User: The target is a DUF2281 domain-containing protein from Bacteria, and the sequence may be only one domain of it. The binder is an 80-residue minibinder.
Target sequence: MSADQIIEDIKHLPREEQSRVVQFAVELARTRQATPERLAQIATEMLATTDASEKKRLEAELTSGFFGD
Starting binder sequence: SKDELAVLAAKILAILLVGNYEDVEVTENDDGTVTIKAADGTTITVDFEEKKITKKDPNGNTTTRRLTEPAVDYLRKALQ

Backbone model:
Amino acid sequence: MSADQIIEDIKHLPREEQSRVVQFAVELARTRQATPERLAQIATEMLATTDASEKKRLEAELTSGFFGD
Amino acid sequence: SKDELAVLAAKILAILLVGNYEDVEVTENDDGTVTIKAADGTTITVDFEEKKITKKDPNGNTTTRRLTEPAVDYLRKALQ
């Protein structure tokens, strides 16, 4: 099941049900936003890791946390 | 310690915006912003009120990026 299929289904929901989906999306976004403490933790791990692949992954996560999408 | 936290934050910003964290210098400016100078002469200025970072490379090219609220909170604690 793809996101495009889900979005198309959402478009056909009654307004009340669309509001529930929006509320869930807002709550999901809030739970995914890094806290300052989480950013500090990621930063520390990124500097400490010697694995180039892990370092690059952590760098991308920090970039998203600092500047958003 | 406070100084260690500031150096850590400065290194992180240098990595993310410059790609090199060697020999960073941190300066608190009179207007409450903080400037980080990287080894290649690039400067990164953090504006806590406007919630943005301005990068200026040695050639004078300037770029500005907005910070998320958690990033501002982290940087304020580490750099101020």
């Amino acid at each position: 099941m793809s996101a495009d299929q889900i979005i198309e289904d959402i478009k056909h929901l009654p307004r009340e049900e669309q509001s529930r989906v929006v509320q869930f999306a807002v709550e999901l976004a809030r739970t995914r936003q890094a806290t300052p403490e989480r950013l500090a933790q990621i930063a520390t791990e990124m500097l400490a890791t010697t694995d180039a692949s892990e370092k690059k992954r952590l760098e991308a996560e920090l970039t998203s946390g600092f500047f958003g999408d | 310690s406070k100084d260690e936290l500031a150096v850590l934050a400065a290194k992180i910003l240098a990595i993310l915006l410059v790609g090199n964290y060697e020999d960073v210098e941190v300066t608190e400016n009179d207007d409450g912003t903080v400037t980080i100078k990287a080894a290649d002469g690039t400067t990164i200025t953090v504006d806590f009120e406007e919630k943005k970072i301005t990068k200026k490379d040695p050639n004078g090219n300037t770029t500005t990026r907005r910070l998320t609220e958690p990033a501002v909170d982290y940087l304020r604690k580490a750099l101020q």
Where does the binder sit, and what holds it there?

Reply: It sits on a mostly helical, largely greasy surface. The target offers Pro36, Ala40, Ala43, Met46 and Leu47 along one stretch, Glu59 and Leu62 on another, and Phe66 and Phe67 near its C-terminal end. The binder's helix 1 supplies Leu8, Ile12, Leu13, Ile15, Leu16 and Leu17. Its helix 2 supplies Pro70, Ala71, Asp73, Tyr74, Leu75 and Lys77, the last in a salt bridge with target Glu37. Between them, binder Thr68 hydrogen-bonds through both side chain and backbone to the backbone around target Phe66. The structures are modelled, and the effects on binding, however reasonable they sound, are forecasts that no experiment has checked. Each round starts from the best design so far, called the template.

User: Round one is I12W, in the middle of helix 1. What happens?

Reply: The predicted effect is strongly negative, so the template stays as it was. Ile12 lies against target Ala43, Leu47 and Leu62. With Trp12 the model finds no reliable placement, so no new contacts can be read. A likely reason is size: tryptophan is far bulkier than isoleucine, and this spot faces the target directly.

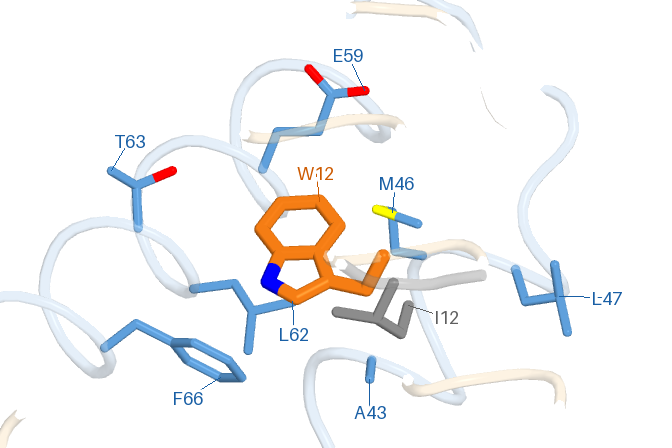
I12W in close-up, with the old side chain gray, the new one orange and target residues Ala43, Leu47 and Leu62 among those in blue. Throughout, dashed lines are the polar contacts of just the one model drawn; the text goes by what most predictions agree on, which may be fewer bonds.

User: Round two joins two mutations, L8F/Y74F, one on each helix. Does the pair help?

Reply: Yes, the predicted effect is positive, and both mutations enter the template. Leu8 touches only target Leu47, while Phe8 also reaches Ala43 and Thr44. Phe74 keeps all of Tyr74's contacts: Pro36, Ala40 and Phe66. Ile12 loses its contact with Leu62, evidently at no net cost. The larger ring at 8 probably suits this greasy surface, but the two mutations are not separated, so neither can claim the gain.

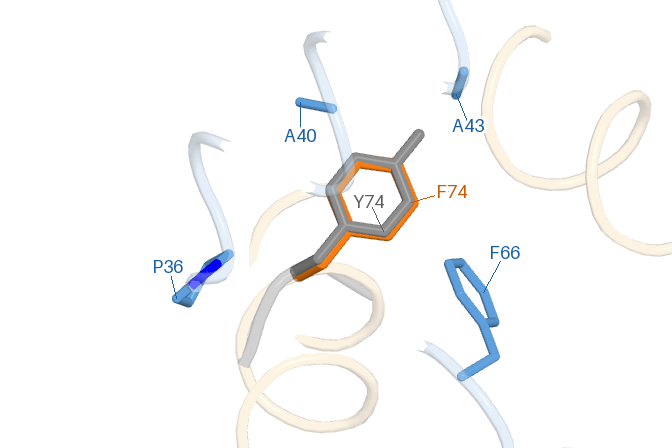
Y74F in close-up, beside target residues Pro36, Ala40 and Phe66.

User: Round three is F8E/L16E/T68L/P70A. What do these four do together?

Reply: Their combined predicted effect is strongly negative, and the template is kept. Phe8 covers target Ala43, Thr44 and Leu47; Leu16 covers Leu62 and Phe66; Thr68 bonds to the backbone of Gly65 and Phe66; Pro70 rests on Ala34, Thr35 and Pro36. None of the replacements has a trustworthy modelled position. Two negative charges placed against greasy residues are a plausible cause, though the round cannot apportion blame.

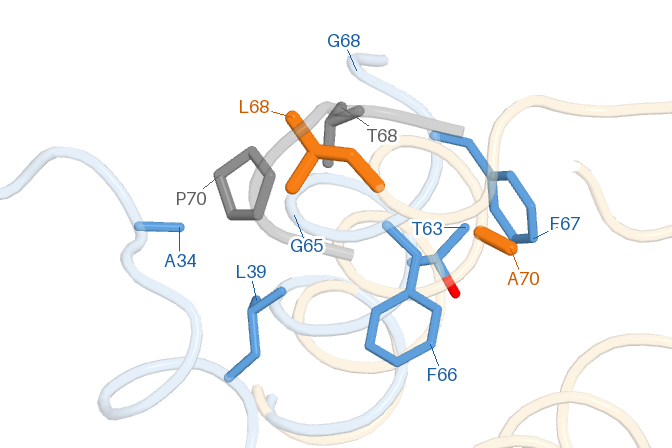
T68L and P70A, laid onto the earlier design's pose, near target residues Ala34, Gly65, Phe66 and Phe67.

User: Round four is I12T/I15V/R66P/D73I. Two fall in helix 1, one in strand 5 and one in helix 2. How do they fare?

Reply: The predicted effect is positive, and all four join the template. Thr12 keeps target Ala43 but gives up Leu47, which binder Lys11 now touches. Val15 holds Met46 and adds Glu59, and the unchanged Leu16 gains the same two residues. Pro66, like Arg66, only grazes Phe66 and Phe67. Ile73 stays on Pro36, where a greasy side chain plausibly fits better than Asp73's charge. Which of the four matters most remains open.

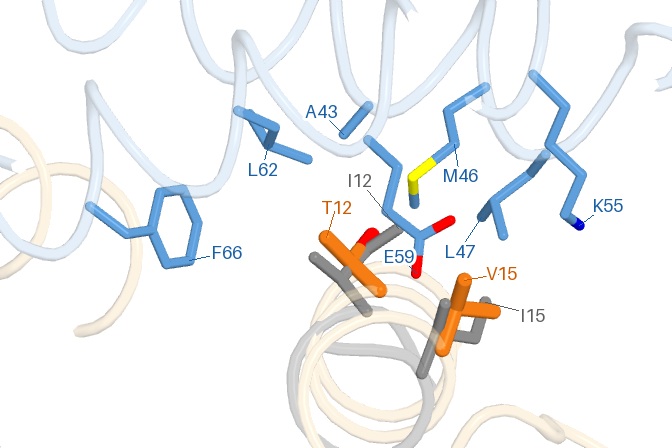
I12T and I15V in close-up, with target residues Ala43, Met46, Leu47 and Glu59.

User: Round five is N61S, in strand 5. Does it register?

Reply: Hardly: the predicted effect is neutral, and the template is unchanged. Neither Asn61 nor Ser61 makes a lasting contact with the target. Swapping one small polar residue for another away from the interface would be expected to change little.

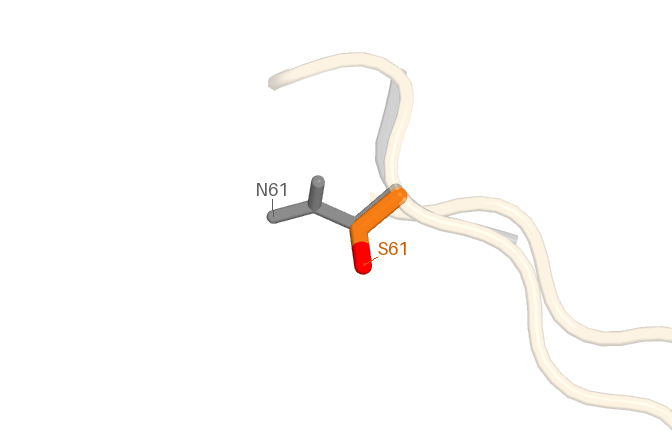
N61S in close-up, with no target residue near enough to be drawn.

User: Round six is L13E, a single mutation in helix 1. What is its effect?

Reply: Strongly negative, by prediction, so Leu13 remains in the template. Leu13 lies against target Phe66, whereas Glu13 has no dependable modelled placement. Since this mutation stands alone, the loss belongs to it. The likely reason is that a charged side chain is a poor partner for an aromatic ring in a greasy setting.

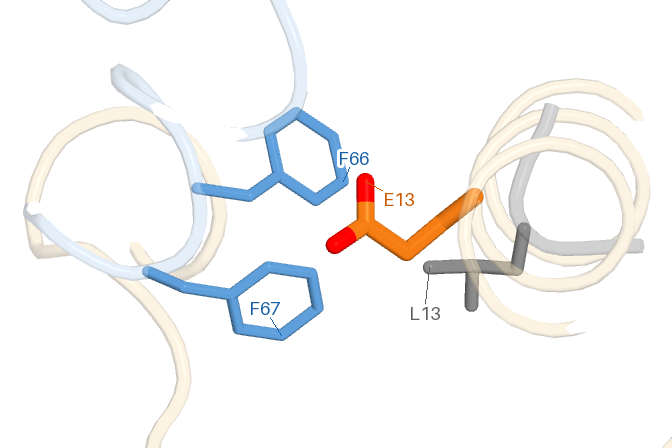
L13E, laid onto the earlier design's pose, near target residues Phe66 and Phe67.

User: Round seven is L16M/L17M/R65Y/A71S, spread over both helices and strand 5. Do these milder swaps pass?

Reply: No, the predicted effect is strongly negative, and the template holds. Leu16 touches target Met46, Glu59, Leu62 and Phe66; Leu17 and Arg65 both touch Phe67; Ala71 touches Phe66. The model gives no clear position for any replacement. Methionine is greasy like leucine, so polarity cannot explain those two swaps, and the contacts do not show which mutation does the damage.

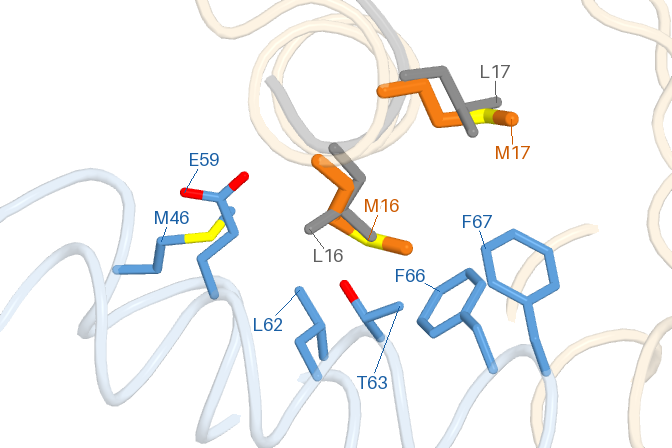
L16M and L17M in close-up, with target residues Met46, Glu59, Leu62, Phe66 and Phe67.

User: Round eight is A71W, in helix 2. Can a large aromatic work there?

Reply: Not according to the model: the predicted effect is strongly negative, and Ala71 stays. Ala71 sits directly against target Phe66, while Trp71 cannot be placed with any confidence. This is a single mutation, so the result is its own. Bulk is the probable problem, as alanine is tiny and tryptophan is the largest side chain.

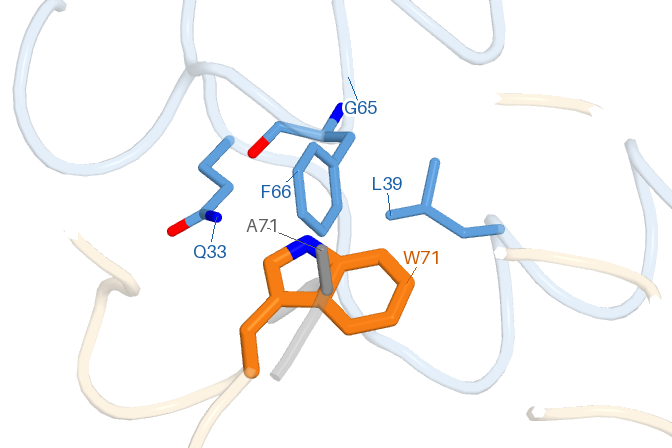
A71W in close-up, near target residues Gln33, Leu39, Gly65 and Phe66.

User: Round nine is L17M/I73V. Here L17M returns with a different partner. What now?

Reply: The pair's predicted effect is neutral, and the template does not change. Met17 only skims target Phe67, where Leu17 has a fuller contact, and Val73 keeps Ile73's contact with Pro36. Both swaps preserve greasy character, which may be why so little shifts. The result also suggests that L17M is not the main cause of round seven's loss.

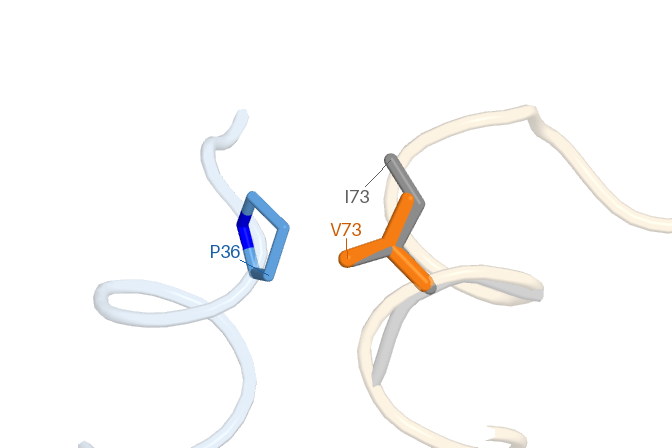
I73V in close-up, beside target residue Pro36.

User: Round ten is F8R/L16R/T68F/V72I. What becomes of the contacts?

Reply: The predicted effect is strongly negative, the template stays, and this time the contacts can be read. Arg8 and Arg16 hold on to nothing, losing target Ala40, Ala43, Thr44 and Leu47 at one position and Met46, Glu59, Leu62 and Phe66 at the other. Phe68 keeps the backbone bond with Phe66 but loses the side chain's bonds to the backbone of Gly65 and Phe66. Position 72 touches nothing before or after. Nearby, Leu17 leaves Phe67 and Pro70 leaves Pro36, while Phe74 gains Leu39. Charged arginines probably suit a greasy surface badly, though the loss is shared among the mutations.

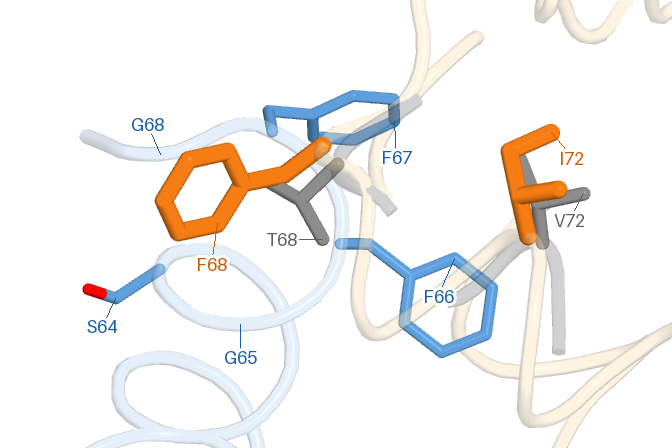
T68F and V72I in close-up, near target residues Gly65, Phe66, Phe67 and Gly68.

User: Round eleven is L13F/V15I/I53N/L75F. Does extra aromatic bulk help here?

Reply: The set's predicted effect is strongly negative, so nothing is carried forward. Leu13 and Leu75 both touch target Phe66, Val15 touches Met46 and Glu59, and Ile53 touches Phe67. All four replacements lack a convincing modelled position. Polar asparagine in place of greasy Ile53 is one possible cause and the larger rings are another; the round cannot separate them.

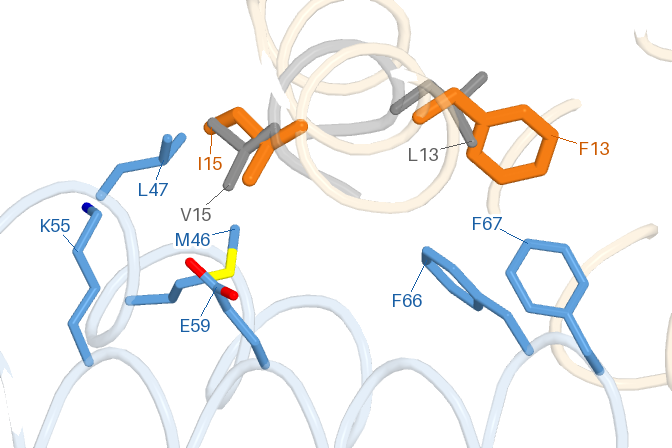
L13F and V15I in close-up, with target residues Met46, Glu59, Phe66 and Phe67.

User: Round twelve is L13H/L16F/T68Y/P70K. How does that set do?

Reply: Badly: the predicted effect is strongly negative, and the template survives intact. The residues replaced are Leu13 on target Phe66, Leu16 on Met46, Glu59, Leu62 and Phe66, Thr68 with its bonds to the backbone of Gly65 and Phe66, and Pro70 on Gln33, Ala34, Thr35 and Pro36. No replacement settles into a believable position. Changes of size and polarity at four contact sites at once are a reasonable explanation, but no single culprit emerges.

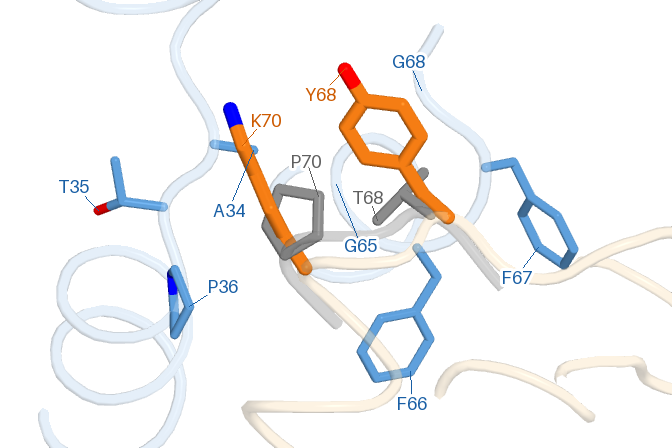
T68Y and P70K in close-up, near target residues Thr35, Pro36, Gly65 and Phe66.

User: Round thirteen is V15S/R65K. Is losing a greasy side chain at 15 costly?

Reply: Apparently not, since the predicted effect is neutral, though the template keeps Val15 and Arg65. Ser15 makes only glancing contact with target Met46, Leu47, Lys55 and Glu59, and neighbouring Leu16 loses Phe66. Lys65 still covers Phe67, perhaps because it is long and positively charged like arginine. Why the weaker contacts at 15 and 16 cost nothing is not clear from the model.

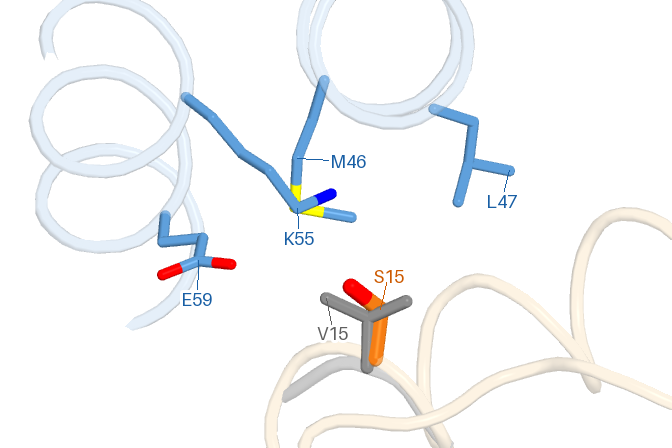
V15S in close-up, among target residues Met46, Leu47, Lys55 and Glu59.

User: Round fourteen is Y21D, in the loop after helix 1. What does it do?

Reply: It has a positive predicted effect, and Asp21 enters the template. Tyr21 rests on target Leu47; Asp21 scarcely reaches it. The mutation is alone, so the gain is its own, yet it comes with less contact rather than more. The contacts do not explain it.

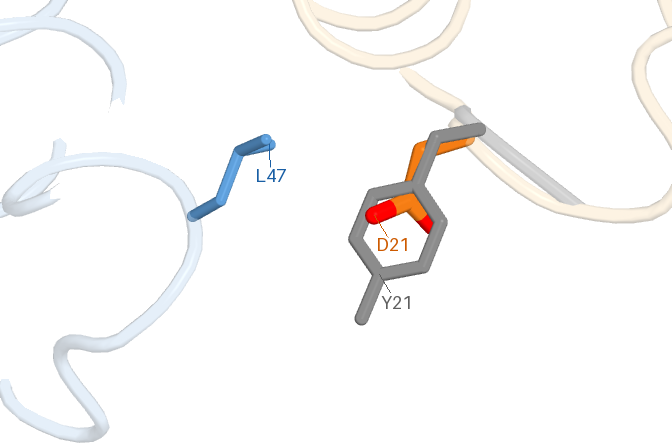
Y21D in close-up, beside target residue Leu47.

User: Round fifteen is A71N/F74L, both in helix 2. Are they tolerated?

Reply: No, the predicted effect is strongly negative, and neither is kept. Ala71 touches target Phe66, and Phe74 touches Pro36, Ala40 and Phe66. Asn71 and Leu74 have no reliable modelled placement. Asparagine is larger and more polar than alanine, and leucine lacks phenylalanine's ring; either could be responsible.

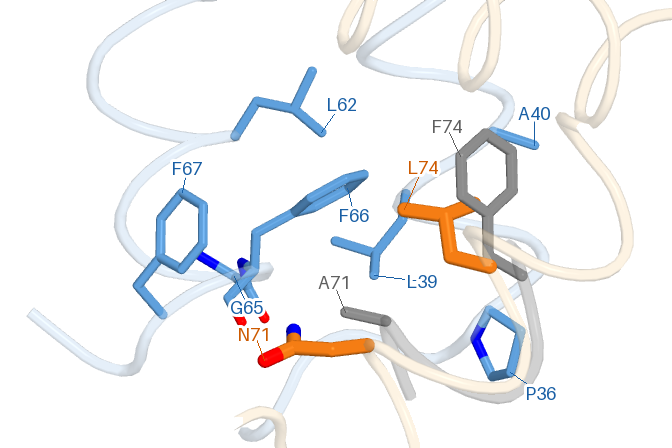
A71N and F74L, laid onto the earlier design's pose, near target residues Pro36, Ala40 and Phe66.

User: Round sixteen is E22D/I53V. What is the verdict?

Reply: Neutral, as predicted effects go, so the template stands. Residue 22 has no lasting target contact either way, and Val53 keeps Ile53's contact with target Phe67. Each swap preserves the character of its side chain, charged in one case and greasy in the other, which probably explains the small change.

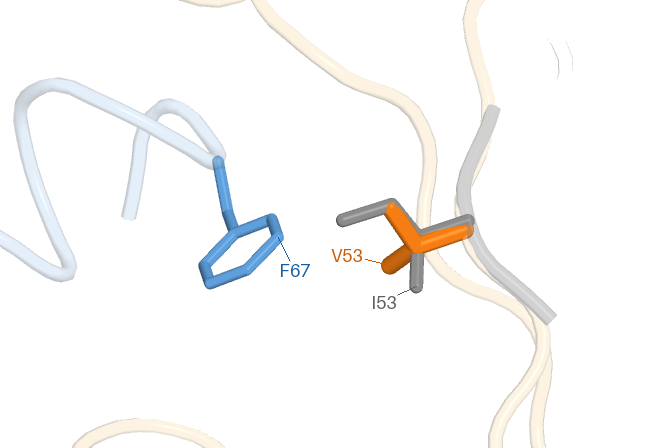
I53V in close-up, beside target residue Phe67.

User: Which design is best overall, then?

Reply: The template from round fourteen, which carries L8F/I12T/I15V/Y21D/R66P/D73I/Y74F. Its predicted improvement over the starting design is large, and its modelled interface is confident.
Final binder sequence: SKDELAVFAAKTLAVLLVGNDEDVEVTENDDGTVTIKAADGTTITVDFEEKKITKKDPNGNTTTRPLTEPAVIFLRKALQ

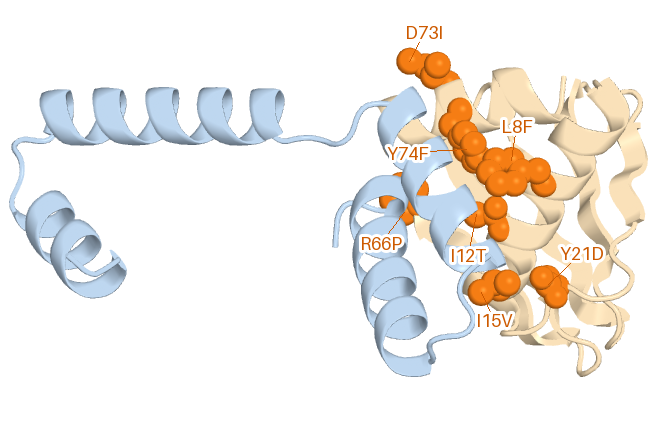
The whole final complex, target pale blue and binder pale orange, with the side chains that differ from the start as orange spheres.

User: What does this target want from a binder?

Reply: The predictions favor a greasy helix 1 laid against target Ala43, Met46, Leu47, Leu62 and Phe66. Leucine at 13 is the best supported choice, because glutamate alone is strongly negative there. Leucine at 16 looks equally important, but each of its replacements was tested in company. Phenylalanine at 8 sits in the best design, and both sets that put a charge there fail. At 12, threonine is accepted within a favorable set, while tryptophan alone is not.

On helix 2, the predictions favor keeping alanine at 71, where tryptophan fails alone and serine and asparagine fail in sets. An aromatic at 74 and proline at 70 are sensible to keep, with less certainty. Thr68, with its bonds to the target backbone, also deserves keeping, as every set that replaces it does badly. Lys77 pairs with target Glu37 but is never varied, so its value is untested.

Some positions are forgiving: 17 accepts methionine, 53 valine, 65 lysine, 73 valine and 15 even serine, all with neutral results in pairs. Asp21 helps for reasons the contacts do not reveal. Above all, the predictions favor avoiding charge against the greasy patch and avoiding tryptophan where the helices press closest, at 12 and 71.